# Notebook: a nanobody against the flagellum biosynthesis repressor FlbT

The target is the flagellum biosynthesis repressor protein FlbT from Alphaproteobacteria; the chain used may be one domain of it. The binder is a nanobody of 124 residues.

Target sequence: MALKLSLKPGEKFVVNGAVIANGDRRSSLVIQNKVSILREKDIMRQEDVNTPARRIYFPIMLCYLDPDSRAKYIEEFMTRMTEFMSVVEDPEAKARCIEISADVMNSNYYRALMTCKKLFDYEKKRLEYVP

Starting binder sequence: QVQLVESGGGLVQPGGSLRLSCAASGFTDNYPVAGWFRQDPGKEREFVAALNTINNKTAYADSVKGRFTISRDNAKNTLYLQMNNPKPEDTAVYYCARSSFFLIATSPDEYDYWGQGTQVTVSS

Folding the sequences together gives this model.
Amino acid sequence: MALKLSLKPGEKFVVNGAVIANGDRRSSLVIQNKVSILREKDIMRQEDVNTPARRIYFPIMLCYLDPDSRAKYIEEFMTRMTEFMSVVEDPEAKARCIEISADVMNSNYYRALMTCKKLFDYEKKRLEYVP
Amino acid sequence: QVQLVESGGGLVQPGGSLRLSCAASGFTDNYPVAGWFRQDPGKEREFVAALNTINNKTAYADSVKGRFTISRDNAKNTLYLQMNNPKPEDTAVYYCARSSFFLIATSPDEYDYWGQGTQVTVSS
């Protein structure tokens, strides 16, 4: 139930839509209740939404961080996932897509994000061969 | 690459009004948060207002709530700051800025592109 965070100076995270920045010293926080939280390293900026897998990740992240507009983000997710699955040939990547879709439909957004990161490795190899 | 150009600054009487404009050019779709900051000489830039162009949420600094209104014109790719009932403490150089971070942050270090600024002087 409790989540412990060790934060570097200046490290940012988002909790329930609030943007929080740590001060100029290391700190440790304990989150005692269930919250929607993402650390800075897992927050994708719009300018970095530049690959098919990232176009899947981003609307899931928005479902998690901005629930007020969730219906809009789910529509975008469905579009981008459909496009991705139509061209994916690798069976492992397809299995990940099915897992992600199931998690999104069950509102398990954080788990969907972590599974979606596995698609980044798949894409990284392909992007390196197509400069 | 985004370029931002502010205009509309000048001298205004307390209790009057002034509208600032920020014309944007380049690939602004990647920078969904558009905001206004202001700066006195020797001080850090201070958050004034911002608008998220995807979900239309806005945020205002407490010192300007109820007096200033942020808005935009999508067709002209232009951001506005309507300054009603300005006070002498609103005197500053006003900057527009854009950020690729989806949530509205009030720290200047979250903003990627900045205009050159426009001076607003509220007579005392």
């Amino acid at each position: 139930m409790a989540l412990k965070l060790s934060l570097k100076p200046g490290e940012k995270f988002v909790v329930n839509g609030a943007v929080i920045a740590n001060g100029d010293r290391r700190s440790s926080l304990v989150i005692q209740n269930k919250v929607s939280i993402l650390r800075e390293k897992d927050i994708m900026r719009q300018e970095d939404v530049n690959t098919p897998a990232r176009r899947i990740y981003f609307p899931i992240m928005l479902c998690y961080l901005d629930p007020d507009s969730r219906a809009k983000y789910i529509e975008e997710f469905m579009t981008r996932m459909t496009e991705f699955m139509s061209v994916v040939e690798d069976p492992e990547a397809k299995a990940r897509c099915i897992e992600i879709s199931a998690d999104v439909m069950n509102s398990n957004y954080y788990r969907a994000l972590m599974t979606c990161k596995k698609l980044f490795d798949y894409e990284k190899k392909r992007l390196e061969y197509v400069p | 690459q985004v370029q931002l150009v502010e205009s509309g600054g000048g001298l205004v009487q307390p209790g009057g009004s002034l509208r600032l404009s920020c014309a944007a050019s380049g690939f602004t779709d990647n920078y969904p948060v558009a905001g206004w900051f202001r700066q006195d000489p020797g001080k850090e830039r201070e958050f004034v207002a911002a608008l998220n162009t995807i979900n239309n949420k806005t945020a205002y600094a407490d010192s300007v709530k109820g007096r200033f209104t942020i808005s935009r014109d999508n067709a002209k790719n232009t951001l506005y700051l309507q300054m009603n009932n300005p006070k002498p403490e609103d005197t500053a150089v006003y900057y527009c800025a854009r950020s690729s971070f989806f949530l509205i942050a009030t720290s200047p270090d979250e903003y990627d592109y900045w205009g050159q600024g426009t001076q607003v002087t509220v007579s005392s």

Both chains were numbered sequentially as shown, so the nanobody numbers follow no antibody scheme. Nothing here was measured at the bench: the structures, contacts and effects on binding were all computed.

The starting nanobody was modelled with all three CDRs on the target. In CDR1, binder Y31 hydrogen-bonded to and packed against target E47, with binder N30 on the same residue and binder P32 on target Q46. In CDR2, binder N55 hydrogen-bonded to target D66, binder K57 formed salt bridges with target D66 and D68, and the backbone of binder I54 hydrogen-bonded to target K72. CDR3 brought a greasy run, binder F101, F102 and L103, to target V14, V19, I43 and L62. Beside it, binder D109 and E110 paired with target K12, and E110 also with target R45.

Each round tested one mutation on the incumbent, the best design so far. The starting nanobody was the first incumbent.

## Round 1: N55->D

The N55->D variant's affinity for the target was predicted to decrease sharply, so the incumbent stayed. Binder N55, in CDR2, had hydrogen-bonded to target D66. With aspartate there, the modelled complex no longer settled into a reliable arrangement. The likely reason is charge: the mutation set a negative side chain facing a negative target residue, with target D68 also close by.

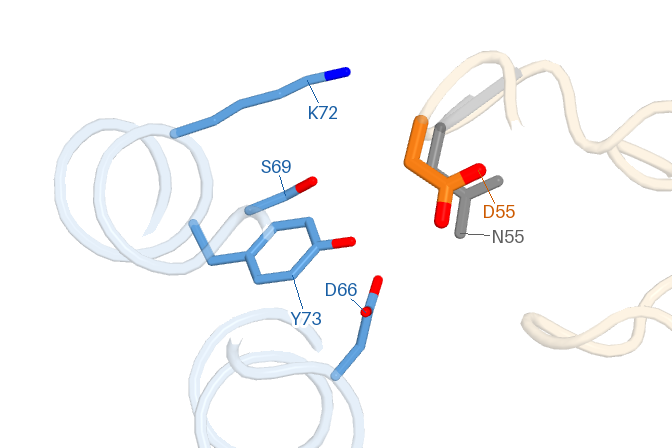
Close-up of N55->D near target D66, S69, K72 and Y73, with the old side chain in gray, the new one in orange and the target's residues in blue. These views use one predicted model apiece and draw its polar contacts as dashes; only those that persist from model to model count as bonds in the text.

## Round 2: L103->V

Grafting L103->V onto the incumbent was predicted to improve its grip on the target, and the variant became the new incumbent. Binder L103, in CDR3, had packed against target V14 and V19; the shorter valine kept only a marginal touch on V19. Elsewhere, binder I54 gained packing on target F58 and Y73, and the backbone of binder N30 bonded to that of target E47, while the salt bridge from binder D109 to target K12 was lost. The gain may have come from those distant contacts, since position 103 itself lost packing.

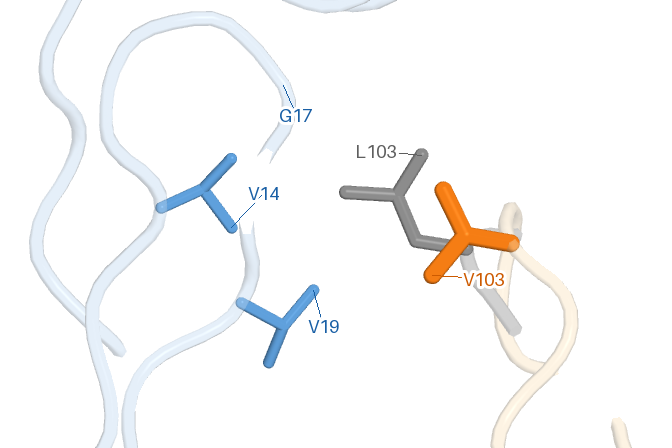
Close-up of L103->V near target V14, G17 and V19.

## Round 3: Y31->E

Owing to Y31->E, the complex was predicted to weaken severely, and the incumbent stayed. Binder Y31, in CDR1, had both hydrogen-bonded to and packed against target E47. Glutamate left the model without a dependable pose. Two negative side chains would be expected to repel each other here, and the aromatic ring was gone as well.

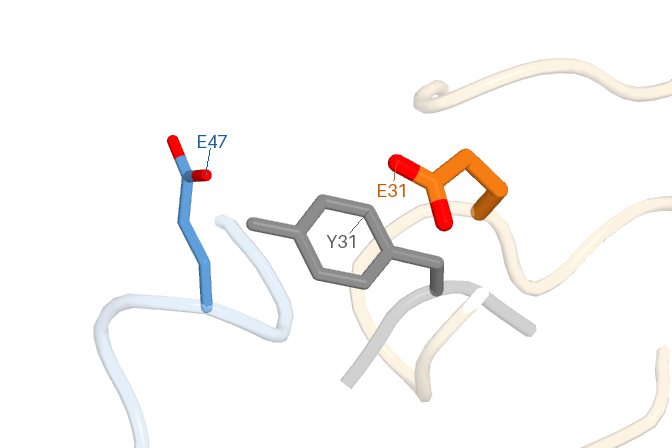
Close-up of Y31->E near target E47.

## Round 4: Y31->N

The Y31->N variant of the binder was predicted to lose affinity, though less drastically than Y31->E, and was not kept. Asparagine carries no charge to clash with target E47, yet it held no steady contact with the target. The backbone bond between binder N30 and target E47 also disappeared, as did the packing of binder I54 on target Y73. Asparagine is polar but small and has no ring, so it probably could not replace tyrosine's broad contact.

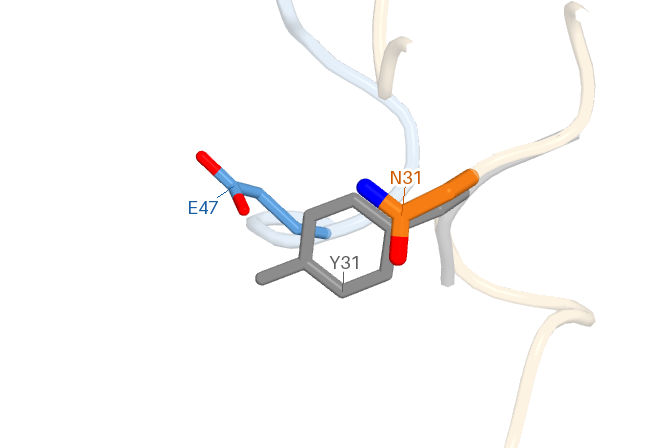
Close-up of Y31->N near target E47.

## Round 5: V103->W

The V103->W variant's affinity for the target was predicted to be maintained, with no advantage over the incumbent, which stayed. Where valine had only grazed target V19, tryptophan packed against target V14, V19, M61, L62 and L65. Binder F102 also gained packing on target F58 and D66. Against this, binder I54 lost its packing on target F58 and Y73, and binder N30 lost its backbone bond to target E47. The large aromatic side chain suited the greasy surface, but the losses elsewhere may have cancelled its contribution.

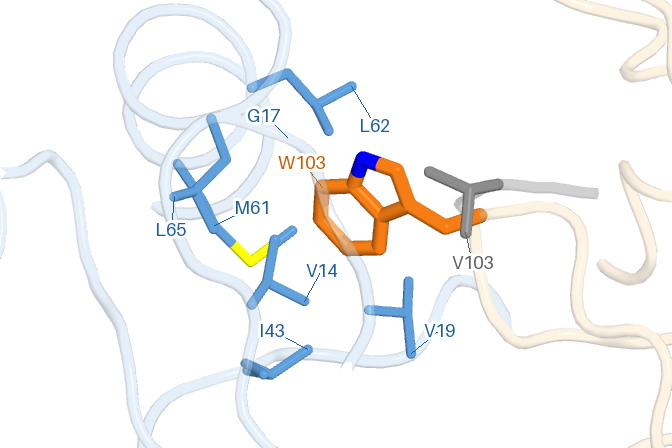
Close-up of V103->W near target V14, G17, V19, I43, M61, L62 and L65.

## Round 6: N30->S

Grafting N30->S onto the incumbent was predicted to leave its grip on the target unchanged, so the incumbent stayed. Binder N30, in CDR1, had packed against target E47 and joined it backbone to backbone. Serine did both. A new salt bridge between binder D112 and target R45 brought no predicted benefit. Both side chains are small, polar and uncharged, which probably explains why the exchange mattered so little.

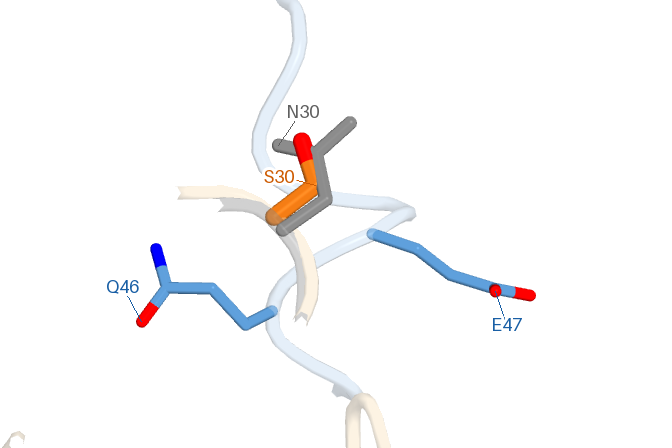
Close-up of N30->S near target Q46 and E47.

## Round 7: F101->W

Owing to F101->W, the complex was predicted to weaken markedly, and the mutation was dropped. Binder F101, in CDR3, had packed against target V19, I43 and R45. Tryptophan kept I43 and R45 but exchanged greasy V19 for charged E40. Binder E110 also came near E40, a like-charge approach, and contacts made by binder N30 and I54 were lost. Tryptophan was probably too bulky for the place phenylalanine had filled.

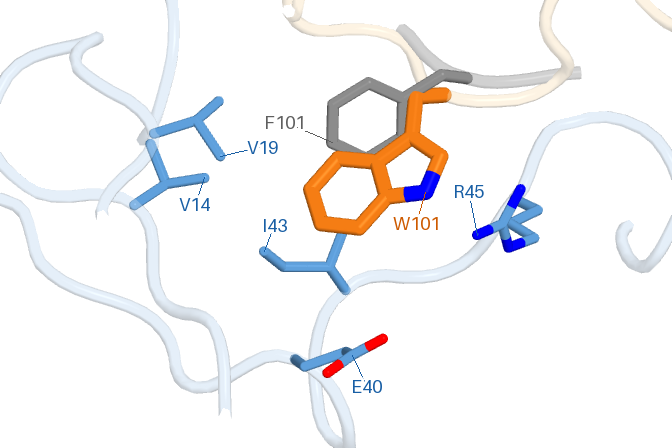
Close-up of F101->W near target V14, V19, E40, I43 and R45.

## Round 8: V103->F

The V103->F variant of the binder was predicted to gain affinity, and it became the new incumbent. Phenylalanine packed against target V14 and L65, where valine had barely reached V19. Binder S100 gained a hydrogen bond to target E47, and binder F102 gained packing on target F58. The same N30 and I54 contacts that V103->W had cost were lost here too. A medium-sized aromatic ring appears to suit this greasy patch, although the contacts do not show why it outdid tryptophan.

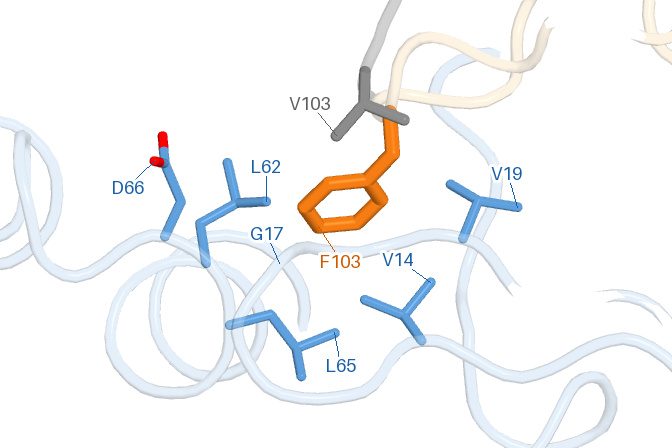
Close-up of V103->F near target V14, G17, V19, L62, L65 and D66.

## Round 9: F102->Y

The F102->Y variant's affinity for the target was predicted to decrease, and the incumbent stayed. Binder F102, in CDR3, had packed against target F58 and L62. Tyrosine kept both, and added packing and a hydrogen bond to target D66. The hydrogen bond from binder S100 to target E47 was lost. The extra polar contact evidently did not pay for itself in the prediction, and the contacts give no clear reason.

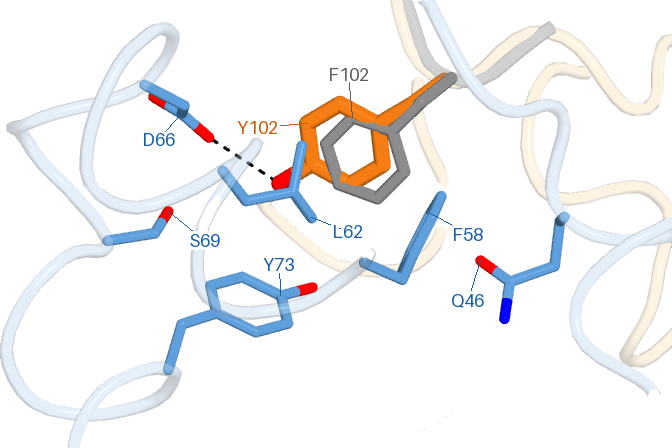
Close-up of F102->Y near target Q46, F58, L62, D66, S69 and Y73.

## Round 10: F102->L

Grafting F102->L onto the incumbent was predicted to loosen its grip on the target badly, so it was set aside. Leucine still packed against target F58 and L62, and reached Q46 as well. Binder S100 again lost its hydrogen bond to target E47. Leucine is greasy but not aromatic, so a poorer match to the ring of F58 is possible; still, the listed contacts do not account for so large a drop.

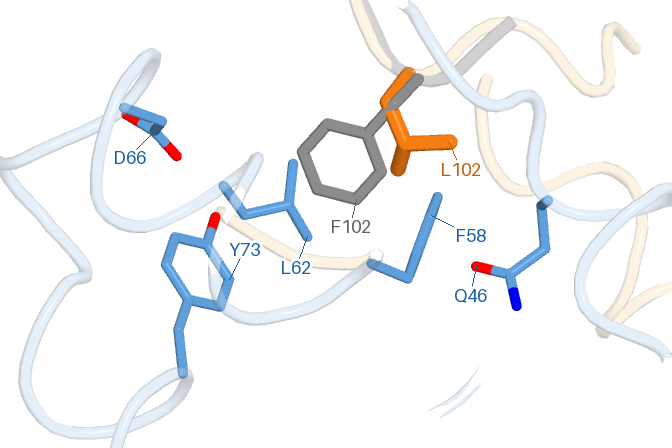
Close-up of F102->L near target Q46, F58, L62, D66 and Y73.

## Round 11: S99->V

Owing to S99->V, the complex was predicted to weaken, and the incumbent stayed. Binder S99 sits at the start of CDR3 and only grazed target R45; valine did no more. The notable change was nearby, where binder E110 lost its salt bridge with target R45. That loss may explain the result, since a greasy valine offers a charged arginine nothing in exchange.

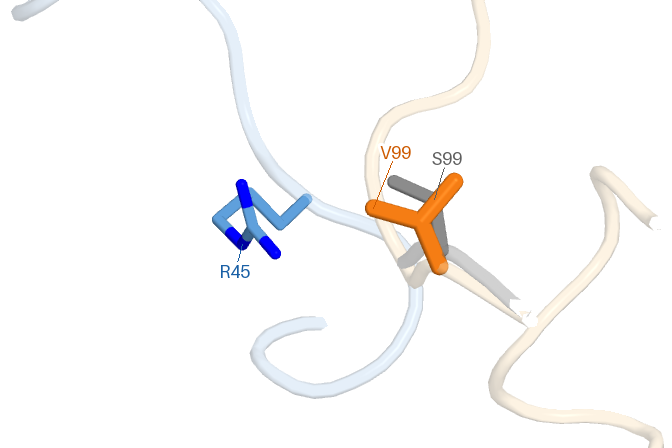
Close-up of S99->V near target R45.

## Round 12: N55->R

The N55->R variant of the binder was predicted to lose much of its affinity, and the incumbent stayed. Arginine replaced the hydrogen bond to target D66 with a salt bridge, which looks favorable in isolation. But binder K57 lost its salt bridges with target D66 and D68, and the backbone of binder I54 lost its bond to target K72. The new positive charge probably competed with K57 for the same acidic partner.

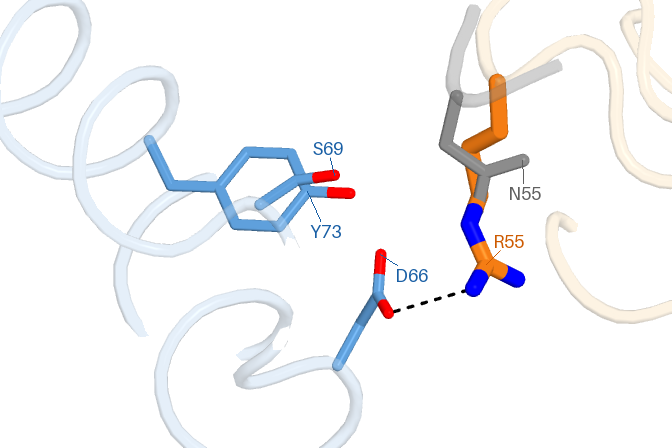
Close-up of N55->R near target D66, S69 and Y73.

## Round 13: F102->P

The F102->P variant's affinity for the target was predicted to increase, and it became the new incumbent. Proline kept the packing on target F58 and exchanged L62 for I43. Binder I54 regained packing on target F58 and Y73. Binder S100 lost its hydrogen bonds to target R45 and E47 but packed against R45. Proline is compact and greasy, which fits this surface, and the recovered I54 contacts may have helped; neither point is proven by the model.

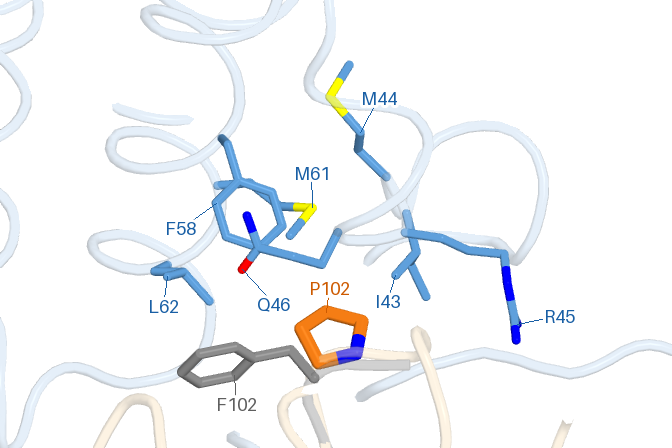
Close-up of F102->P near target I43, M44, R45, Q46, F58, M61 and L62.

## Round 14: N55->L

Grafting N55->L onto the incumbent was predicted to leave its grip on the target unchanged, so the incumbent stayed. Leucine gave up the hydrogen bond to target D66 and packed against target L62 and D66 instead. Binder I54 exchanged its packing on target Y73 for a backbone hydrogen bond to the same residue. Uncharged leucine neither repelled D66 nor competed with binder K57, so greasy contact probably made up for the lost polar one.

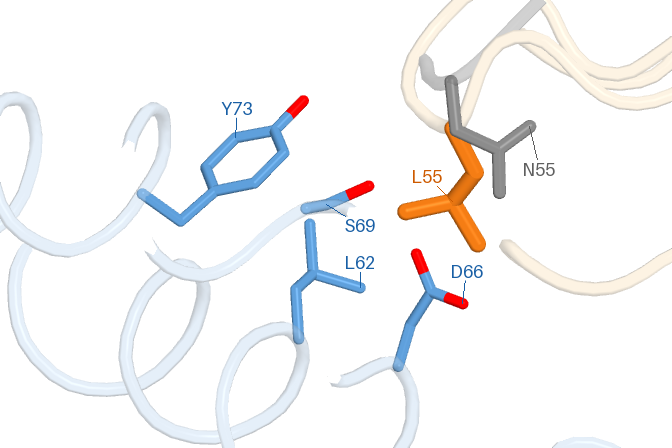
Close-up of N55->L near target L62, D66, S69 and Y73.

## Round 15: N30->M

Owing to N30->M, the complex was predicted to stay as strong as before, no better and no worse, and the incumbent stayed. Methionine packed against target E47 just as asparagine had, and no other contact changed. Like serine earlier, it suggests that this edge of CDR1 asks little of the side chain.

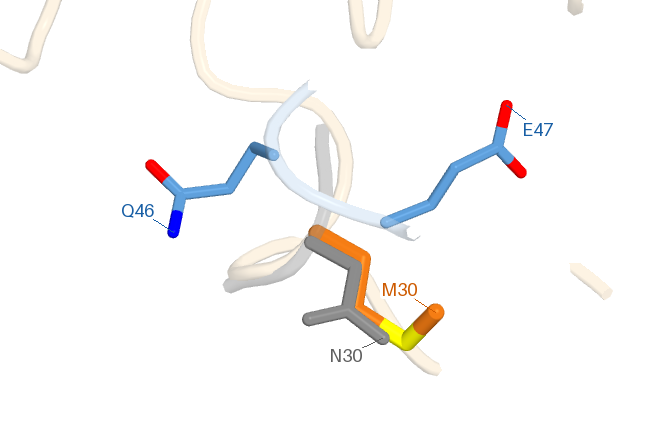
Close-up of N30->M near target Q46 and E47.

## Round 16: F101->T

The F101->T variant of the binder was predicted to lose affinity, and the incumbent stayed. Binder F101 now packed against target V14, V19 and I43; threonine only brushed R45. Some contacts appeared elsewhere, including packing of binder A105 on target V19 and a salt bridge from binder D109 to target K12, but they did not compensate. Threonine is probably too small and too polar to fill the greasy space phenylalanine had occupied.

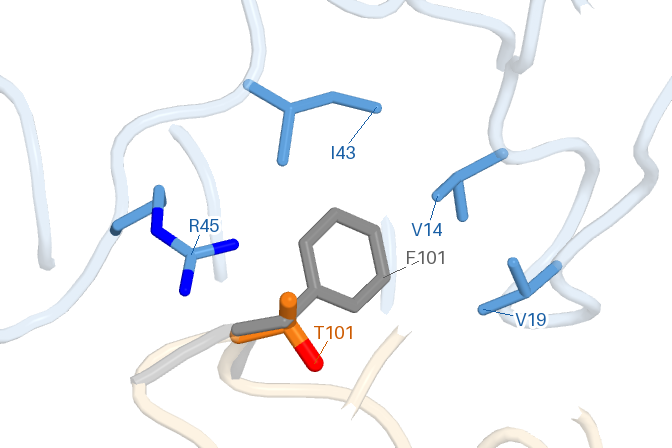
Close-up of F101->T near target V14, V19, I43 and R45.

## Round 17: F103->Y

The F103->Y variant's affinity for the target was predicted to decrease, and the incumbent stayed. Binder F103 had come to pack against target V14, V19, L62 and L65; tyrosine kept only L65. The two side chains differ by one hydroxyl group, and placing that polar group against a greasy patch is the likely cost.

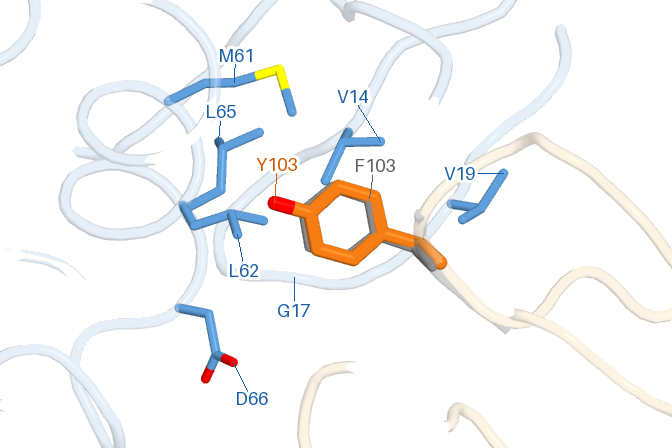
Close-up of F103->Y near target V14, G17, V19, M61, L62, L65 and D66.

## Round 18: I104->L

Grafting I104->L onto the incumbent was predicted to leave its grip on the target unchanged, so the incumbent stayed. Binder I104, in CDR3, had only skimmed target V19, and leucine did the same. Binder S100 changed partners, from the backbones of target Q46 and E47 to hydrogen bonds with R45 and E47. Two greasy side chains of equal size at a barely used position would be expected to behave alike.

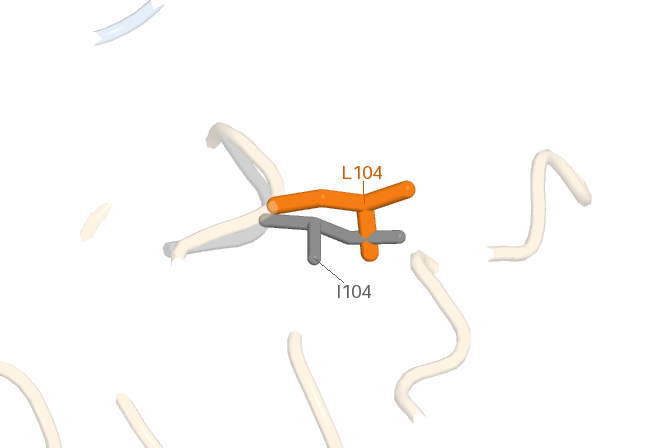
Close-up of I104->L, where no target residue is close enough to be drawn.

## Final design

The last incumbent, and the best design overall, was the round 13 nanobody, which differs from the start by F102->P + L103->F. It was predicted to bind far better than the starting design, with a confidently modelled interface.

Final binder sequence: QVQLVESGGGLVQPGGSLRLSCAASGFTDNYPVAGWFRQDPGKEREFVAALNTINNKTAYADSVKGRFTISRDNAKNTLYLQMNNPKPEDTAVYYCARSSFPFIATSPDEYDYWGQGTQVTVSS

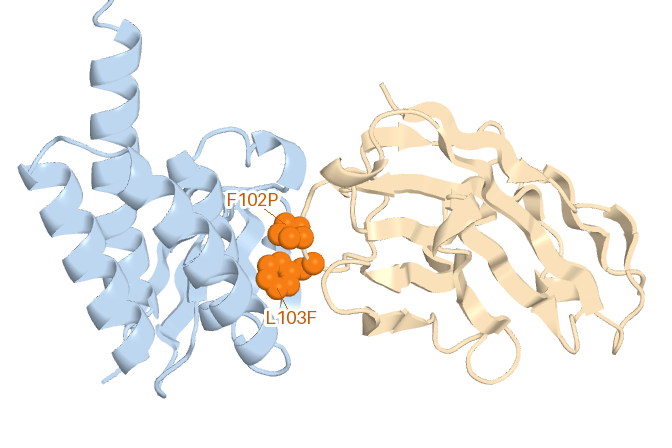
The whole final complex, with the target in pale blue, the binder in pale orange and the side chains that differ from the start as orange spheres.

## What this target wants from a binder

The predictions favored a greasy CDR3 tip on target V14, V19, I43, F58, L62 and L65. Binder position 101 wanted phenylalanine: tryptophan and threonine both lost. Position 103 did best with phenylalanine. Tryptophan only equaled valine there, and tyrosine fell behind phenylalanine, so an aromatic ring without a polar group is the safest choice. At 102, proline beat phenylalanine, while tyrosine and leucine fell below it; the contacts only partly explain that order, so it should be applied with caution.

Around target E47, CDR1 wanted tyrosine at position 31, for its ring and its hydrogen bond together. Glutamate should be avoided there, and asparagine was too little. Position 30 tolerated asparagine, serine and methionine alike, which leaves it free for other needs.

Around target D66 and D68, CDR2 wanted an uncharged residue at position 55. Asparagine served, and leucine matched it, though leucine was tried only alongside P102 and F103. Aspartate and arginine both failed, one probably through repulsion and the other probably by disturbing binder K57. That lysine was never mutated, but its salt bridges with both acidic residues look worth protecting.

At the edge of CDR3, position 99 was better left as serine, perhaps because valine there cost the pairing of binder E110 with target R45. Position 104 accepted isoleucine or leucine. One habit is worth keeping from all these rounds: judge a mutation by the whole interface, because a new contact at the mutated position often came with losses elsewhere.